Q: How can an antibody grip a site that mixes a helix rich in charged side chains with a strand offering backbone hydrogen bonds and hydrophobic surface? The target is a stress responsive alpha/beta barrel protein from Sphingobacteriaceae.

Target sequence: MNKELLHSVLFWLDPALPAEEVENFKGFFEELEKIPTVKKLQFGRAASTGERAVVDNSFTYSMVATFASLEDHDSYQEDDLHHRAIEKYSKYWTKVVVHDMLVI

Starting Fv: VH: EVQLVQSGAEVKKPGDSLKISCKGSGYTSTAYYIGWVRQKPGKGLEWMGIIYLYDLDTRYSPSSLGQVSISVDKSISTAYLQWSSLKASDTAMYYCARIDPEAMLTDKKEEPLYWGQGTLVTVSS VL: QSVLTQPPSVSAAPGQKVTISCSGSNSNIGHAYVSWYQQLPETAPKLLIYEDNKRASGIPDRFSGSKSGTSATLGITGLQTGDEADYYCGTIPGGGRLGVFGTGTKVTVL

Predicted structure:
């Protein structure tokens, strides 16, 4: 029985980037949504949920993608659309944090 | 394996032009920067500028802007650092570096930065 | 124009431990990953540590990195004569901006 996988990614962009360049970055997620093995993809900016020691809202964008299996995640990683999106947009980020979760 | 091989040492006079090169191998993606780092005699490391290979977006440090030119010939995977008129203060070791922001996001076993071996440029009257 | 501050030098006997501090600000260390480089005499810099605490390929586990707030630290245990070099911290270029380097620390093995 394959467990679903949630692929959670936090992106830090350069704070000196013009606002229009930061907005253009959402095109990265819009391309990733097209990859066939992505069941669901949500993305957005950091929320104003509070300034507590356990809260890290310092990221610029967050993305969560759902895959039906680890195999589907691996297929996504190797997809041509994934490579092409990275080629176009990877110049924008300065830090990335990934958390992968098997859903129980 | 990623490798960066730089052109050989140069001995020049003030006013000479110069173009030094950095040839990369061991990768096929264009999702990386090539940067140039200067180290003057007895001094530390400083970034001079970077170029992103996918779209050739080029940025210079304030001290390098208008003083040097960074370019790439993608067909031979070679980056260049070029002066139109050298000064004695340009005497330094020059390193190229490959910076891979993709390494942060994928399962690739590539590290985010690789160094060239350096090119010594000596400018003296 | 930001720079990362390191002590100019540190020294210890073979087998001992040294630590090298790297002091920055929210605009550099607080916002980006820290890397560390070794530069042996008359050689190119070599990546030791990236993403604050990950060792580069072939780097022994006696080299370690850490970050707290706007400061980072490189630790070298079991100091060897071959560790005598200049060490730099830095942030890596990205987002269309250049990185920064630290001022450098000379490690002397006594």
């Amino acid at each position: 029985m394959n467990k679903e996988l949630l692929h959670s990614v936090l992106f830090w962009l350069d704070p000196a980037l013009p606002a229009e360049e930061v907005e253009n970055f959402k095109g990265f997620f819009e391309e990733l949504e097209k990859i066939p093995t992505v069941k669901k993809l949500q993305f957005g900016r950091a929320a104003s949920t509070g300034e507590r020691a356990v809260v890290d809202n310092s990221f610029t964008y967050s993305m969560v993608a759902t895959f039906a299996s680890l195999e589907d995640h691996d297929s996504y990683q190797e997809d041509d659309l994934h490579h092409r999106a990275i080629e176009k947009y990877s110049k924008y980020w300065t830090k990335v944090v990934v958390h992968d979760m098997l859903v129980i | 394996e990623v490798q960066l091989v730089q052109s050989g040492a140069e001995v020049k006079k003030p006013g000479d032009s110069l173009k030094i090169s950095c040839k990369g191998s061991g990768y096929t993606s264009t999702a990386y920067y090539i940067g140039w780092v200067r180290q003057k005699p007895g001094k530390g490391l400083e970034w001079m500028g970077i170029i992103y290979l996918y779209d050739l977006d080029t940025r210079y440090s304030p001290s390098s802007l208008g003083q040097v030119s960074i370019s790439v010939d993608k067909s031979i995977s070679t980056a260049y650092l070029q002066w139109s008129s050298l000064k004695a203060s340009d005497t330094a070791m020059y390193y190229c570096a490959r910076i891979d922001p993709e390494a942060m996001l994928t399962d690739k076993k590539e590290e985010p930065l690789y160094w060239g071996q350096g090119t010594l440029v000596t400018v003296s009257s | 124009q930001s720079v990362l501050t390191q002590p100019p030098s540190v020294s210890a006997a073979p087998g001992q431990k040294v630590t090298i501090s790297c002091s920055g600000s929210n605009s550099n260390i607080g916002h980006a990953y820290v890397s560390w480089y070794q530069q042996l005499p008359e050689t190119a810099p070599k990546l030791l540590i990236y993403e604050d605490n990950k060792r580069a390929s072939g780097i022994p586990d006696r080299f370690s990195g850490s970050k707290s707030g706007t400061s980072a630290t490189l630790g070298i245990t079991g100091l060897q004569t071959g560790d005598e070099a200049d060490y730099y911290c830095g942030t890596i270029p990205g987002g269309g901006r250049l990185g920064v380097f630290g001022t450098g620390t000379k490690v002397t093995v006594l």

A: It has to make up for the water it strips from polar groups while covering the nonpolar ones. Every structure and change in binding here is a prediction, not a measurement. Numbering runs sequentially along each chain, and each design is compared with its parent, the best so far.

Q: What comes of VH Y54F + VH D55Y + VL H31Y?

A: Predicted binding is unchanged, so the parent stays. VH Phe54 still lies against target Glu87 and Lys88. VH Tyr55 trades a salt bridge to target Lys91 for packing and a hydrogen bond to the Lys88 backbone, while VL Tyr31 stays on target Pro15. Gains and losses may cancel.

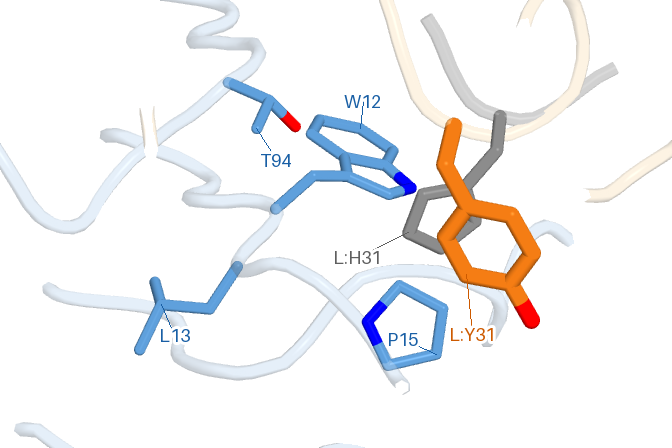
VL H31Y near target Pro15 and Thr94, with the old side chain gray, the new one orange and target residues blue. The close-ups each come from a single predicted structure, whose polar contacts are dashed; the discussion ignores those that don't recur across predictions.

Q: And VH Y52S + VL R97K?

A: Predicted affinity falls. In the parent, VH Tyr52 hydrogen-bonds to target Ser90 and the Glu87 backbone, and VL Arg97 forms a salt bridge with target Asp14. Serine probably cannot reach as far as tyrosine, but the design has no reliable pose to confirm this.

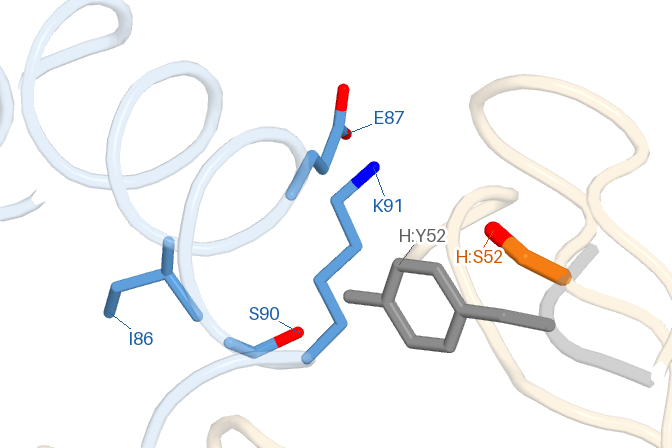
VH Y52S with target Glu87, Ser90 and Lys91.

Q: What about VH Y52R + VH Y54R?

A: It is predicted to bind worse. The two rings rest against target Glu87, Lys88 and Lys91. Arginines might be repelled by those lysines, though their placement is uncertain.

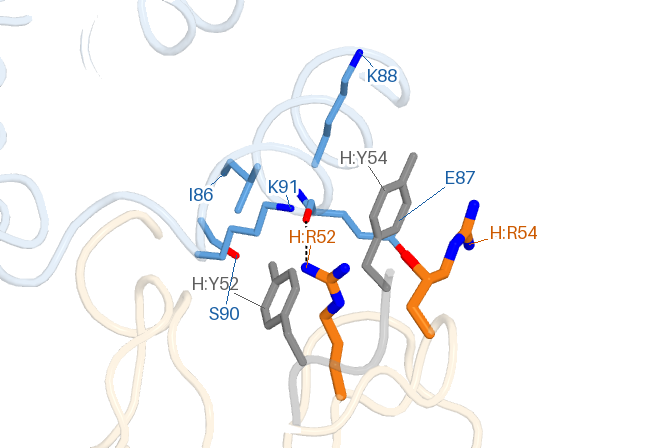
VH Y52R + VH Y54R beside target Glu87, Lys88 and Lys91.

Q: How does VH Y33E + VL Y33F fare?

A: Predicted affinity holds about level, and neither replacement is kept. VH Tyr33 hydrogen-bonds to the backbone of target Lys91, and VL Tyr33 to that of target Val96. Both bonds vanish, although VL Phe33 still covers the strand. The contacts do not explain this tolerance well.

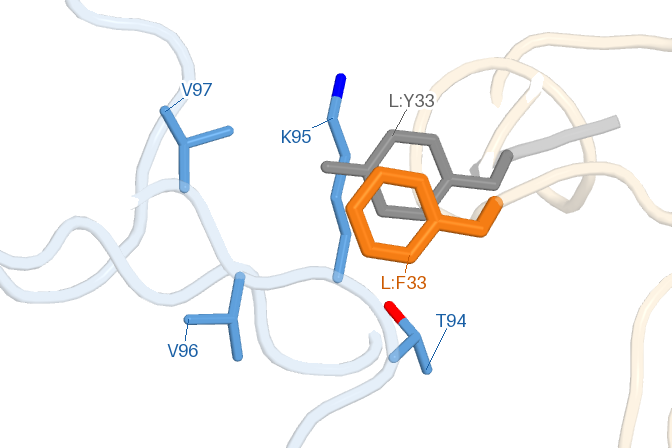
VL Y33F against target Lys95 and Val96.

Q: And VH S29G + VH Y33K + VH Y52A?

A: This is expected to be a weaker binder. Both rings that contact target Lys91 are gone, and a positive charge arrives nearby. Either could hurt, but no dependable pose emerges.

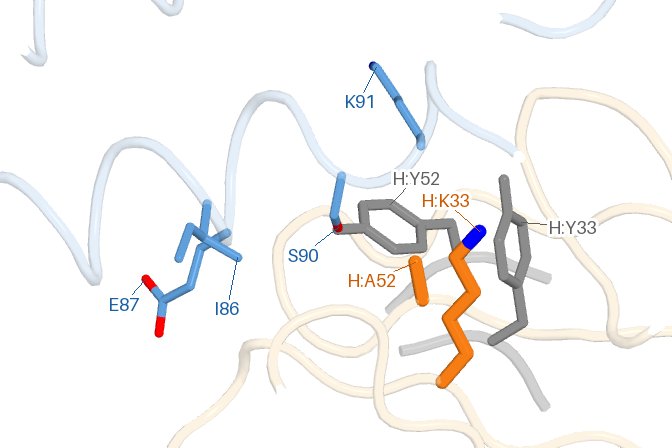
VH Y52A + VH Y33K near target Ser90 and Lys91.

Q: What does VH L56S + VH D107N do?

A: It leaves predicted binding unchanged, and the parent stands. VH Leu56 has no lasting contact and VH Asp107 only grazes target His73, so there seems little to lose.

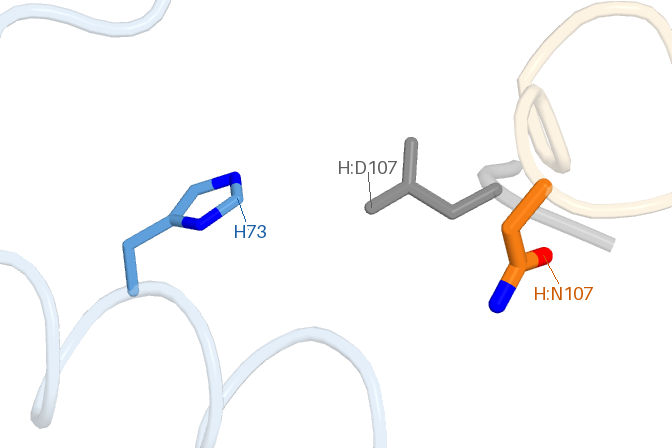
VH D107N near target His73.

Q: What about VH P101M + VL G94P + VL G96Y?

A: Predicted affinity rises sharply, and this becomes the parent. VH Met101 keeps proline's contact with target Ser90 and its backbone hydrogen bond to Trp93, and now also lies against that tryptophan. VL Tyr96 reaches target Leu17 and Pro18, while VL Pro94 makes no steady contact. Burying more nonpolar surface plausibly helps, but no single replacement can take the credit.

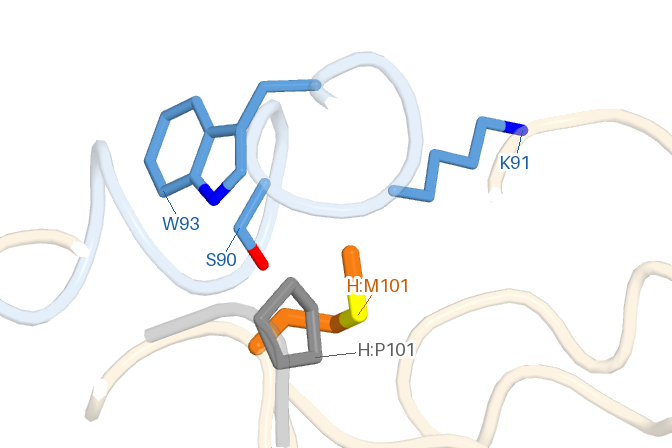
VH P101M with target Ser90 and Trp93.

Q: On that parent, what of VH Y33G + VL A32E?

A: Predicted binding is greatly reduced. VL Glu32 meets target Thr94, but VH Gly33 gives up target Lys91, and hydrogen bonds from VH Tyr52 and Met101 disappear. Similar losses are tolerated in the earlier VH Glu33 design, so glycine's flexibility or the added VL charge may matter.

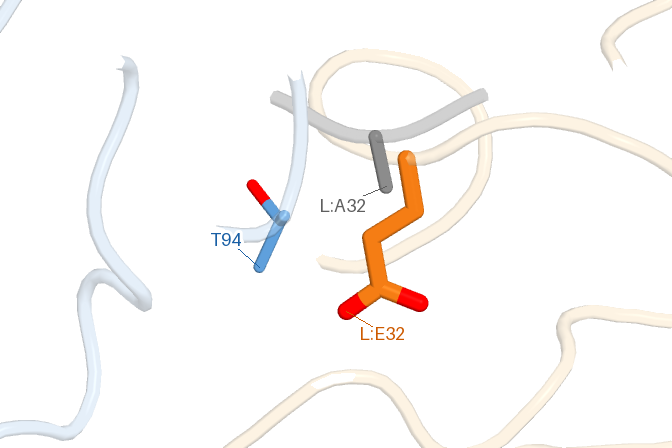
VL A32E beside target Thr94.

Q: And VH L113I + VL G95A?

A: It is predicted to bind about as well, and is not kept. VH residue 113 has no steady target contact either way. VL Ala95 touches target Asp14, apparently to little effect.

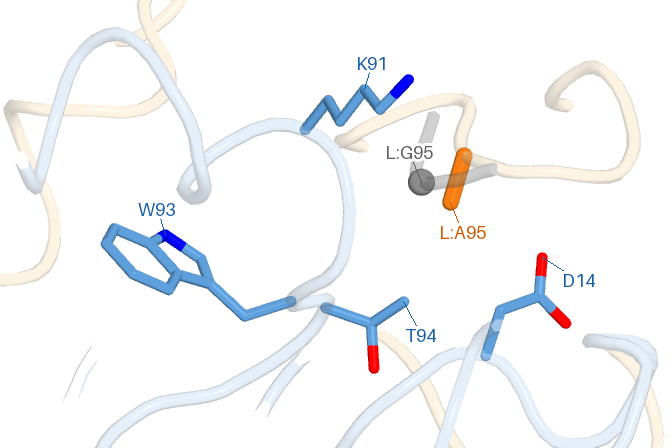
VL G95A near target Asp14 and Lys91.

Q: How about VH S29G + VH Y54Q + VL Y33W?

A: By the model, it is far less likely to bind. Glutamine removes a ring from target Glu87 and Lys88, and tryptophan lacks the hydroxyl that VL Tyr33 can offer target Val96. Without a trustworthy pose, both explanations are tentative.

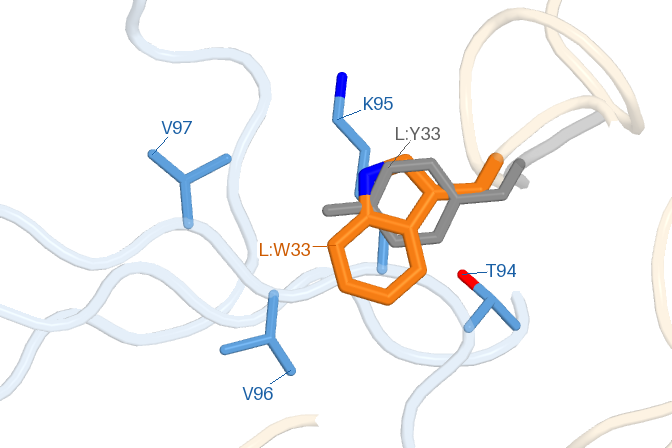
VL Y33W with target Lys95 and Val96.

Q: What follows from VH Y54R + VH M101Y?

A: Predicted affinity falls steeply. The complex is poorly defined, but arginine again brings positive charge toward target Lys88, and a rigid tyrosine may not fit where methionine meets target Trp93.

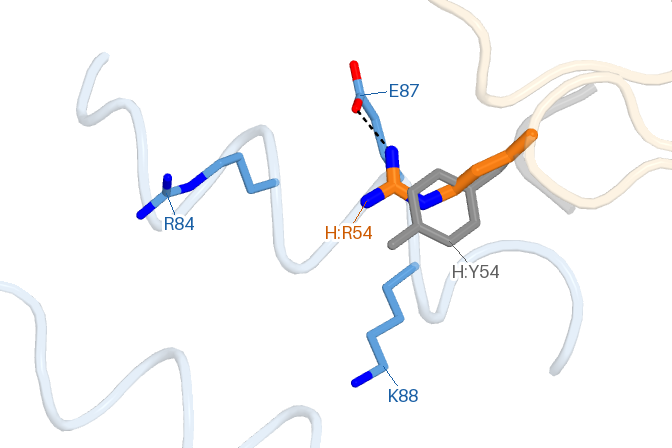
VH Y54R near target Arg84, Glu87 and Lys88.

Q: And VH L113I + VL H31G + VL A32I?

A: Predicted binding is reduced. VL Gly31 loses histidine's contact with target Pro15 but keeps the backbone hydrogen bond to Thr94. VL Ile32 presses on that threonine, which alanine only brushes. Crowding is possible, though the replacements are not separated.

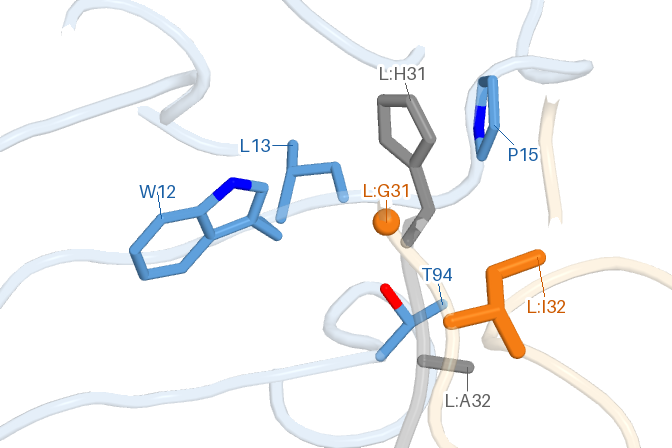
VL H31G + VL A32I beside target Pro15 and Thr94.

Q: What about VH A31K + VH D55T?

A: A much weaker binder is expected. Threonine cannot keep VH Asp55's salt bridge to target Lys91, and lysine adds bulk where VH Ala31 sits against target Glu87. The earlier VH Tyr55 design tolerates losing that bridge, so it may not be the whole cause, and this pose is uncertain.

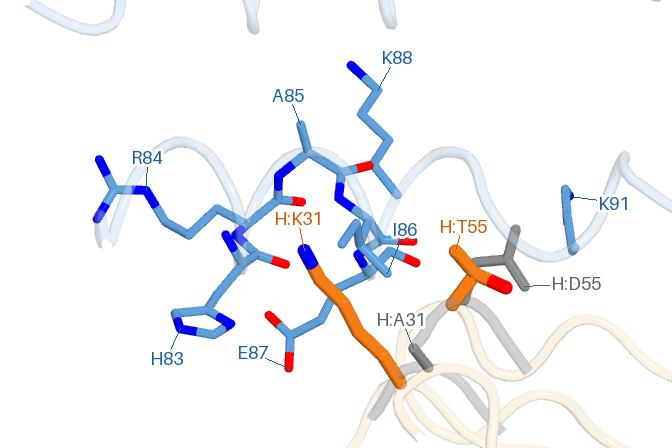
VH A31K + VH D55T laid onto the parent's pose, near target Glu87, Lys88 and Lys91.

Q: How does VH Y33E + VL G95I + VL R97T compare?

A: It is predicted to bind worse. VH Glu33 hardly reaches target Lys91, and VL Ile95 only skims target Asp14. VL Thr97 loses a backbone hydrogen bond to that aspartate and most contact with target Ala16. A new bond from VL Tyr96 to target Asp14 apparently does not compensate.

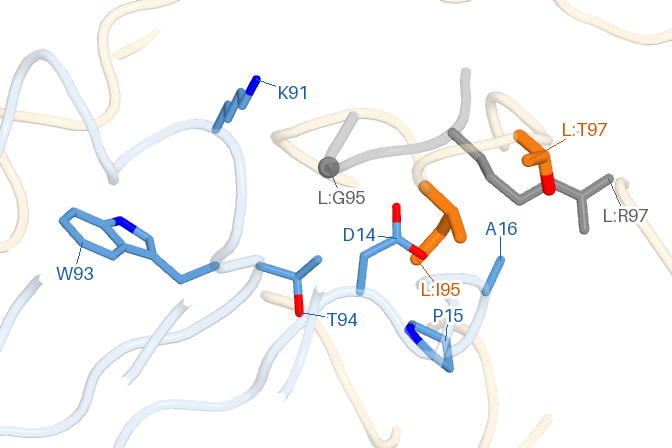
VL R97T + VL G95I near target Asp14 and Ala16.

Q: And VH Y33F + VH M101P?

A: Predicted affinity falls a long way. VH Phe33 still rests on target Lys91 but has no hydroxyl for its backbone. VH Pro101 loses both packing and hydrogen bonding with target Trp93. This fits a useful role for methionine, without isolating it.

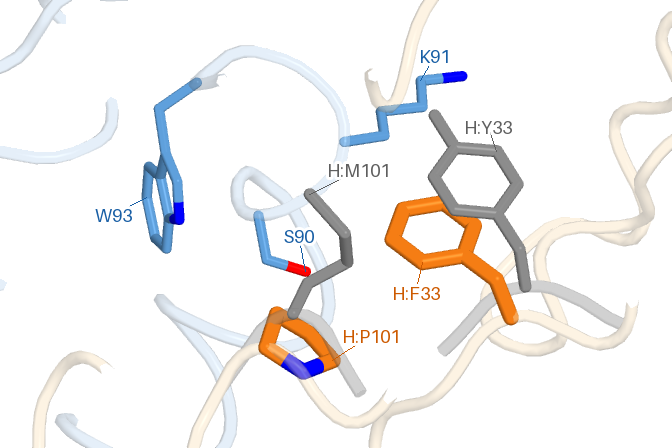
VH M101P + VH Y33F with target Ser90, Lys91 and Trp93.

Q: What comes of VH D107S + VL H31G?

A: Predicted binding is greatly improved, making this the parent. VH residue 107 has no steady contact before or after. VL Gly31 lets go of target Pro15 but keeps its backbone bond to Thr94. Elsewhere, VL Pro93 settles against target Thr94, and VH Tyr52 against target Glu87. The loops may seat better, though the local contacts do not explain the gain. Since H31G also appears in a design predicted to be weaker, suspicion there shifts toward VL A32I.

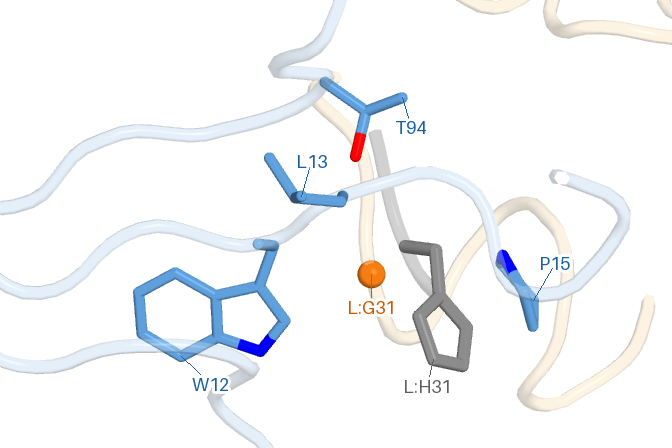
VL H31G near target Pro15 and Thr94.

Q: And VH Y52S + VH T106G?

A: The model makes it much less likely to bind. In the parent, VH Tyr52 engages target Glu87, Ser90 and Lys91, whereas VH Thr106 only brushes target Ile86. Losing the tyrosine seems the likelier cause, but the design cannot be placed reliably.

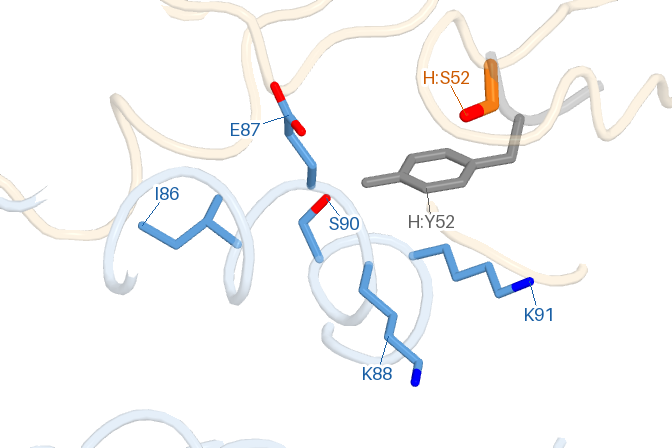
VH Y52S beside target Glu87, Ser90 and Lys91.

Q: Which design is best overall?

A: The one carrying VH P101M + VH D107S + VL H31G + VL G94P + VL G96Y. It is predicted to bind far better than the start, with a confidently modelled interface.

Its sequences: VH: EVQLVQSGAEVKKPGDSLKISCKGSGYTSTAYYIGWVRQKPGKGLEWMGIIYLYDLDTRYSPSSLGQVSISVDKSISTAYLQWSSLKASDTAMYYCARIDMEAMLTSKKEEPLYWGQGTLVTVSS VL: QSVLTQPPSVSAAPGQKVTISCSGSNSNIGGAYVSWYQQLPETAPKLLIYEDNKRASGIPDRFSGSKSGTSATLGITGLQTGDEADYYCGTIPPGYRLGVFGTGTKVTVL

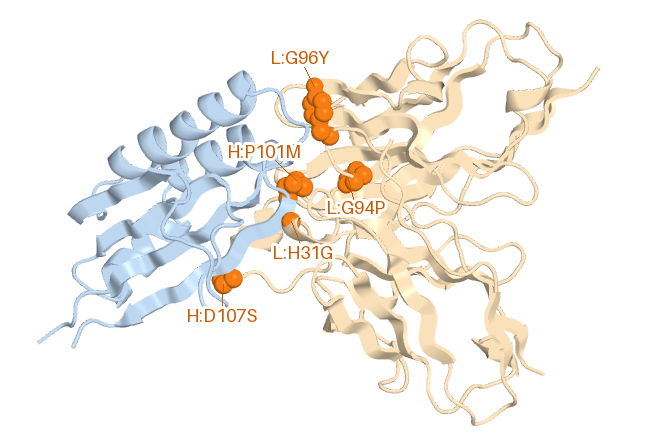
The whole final complex, target pale blue and binder pale orange, with side chains that differ from the start as orange spheres.

Q: What does this target want from a binder?

A: Along the target helix from Glu87 to Lys91, the predictions favor tyrosines at VH 33 and 52, an aromatic ring at VH 54, and aspartates at VH 55 and 57, though 55 has some latitude. They favor flexible nonpolar side chains, VH Met101, Met104 and Leu105, around target Trp93. In VL, they favor Tyr33 on the target strand, Tyr96 over target Leu17 and Pro18, and small residues at 31 and 32.

Because the replacements come in groups, these preferences are inferences. The predictions argue against replacing VH Tyr52, enlarging VL Ala32, or adding positive charge opposite the helix's lysines.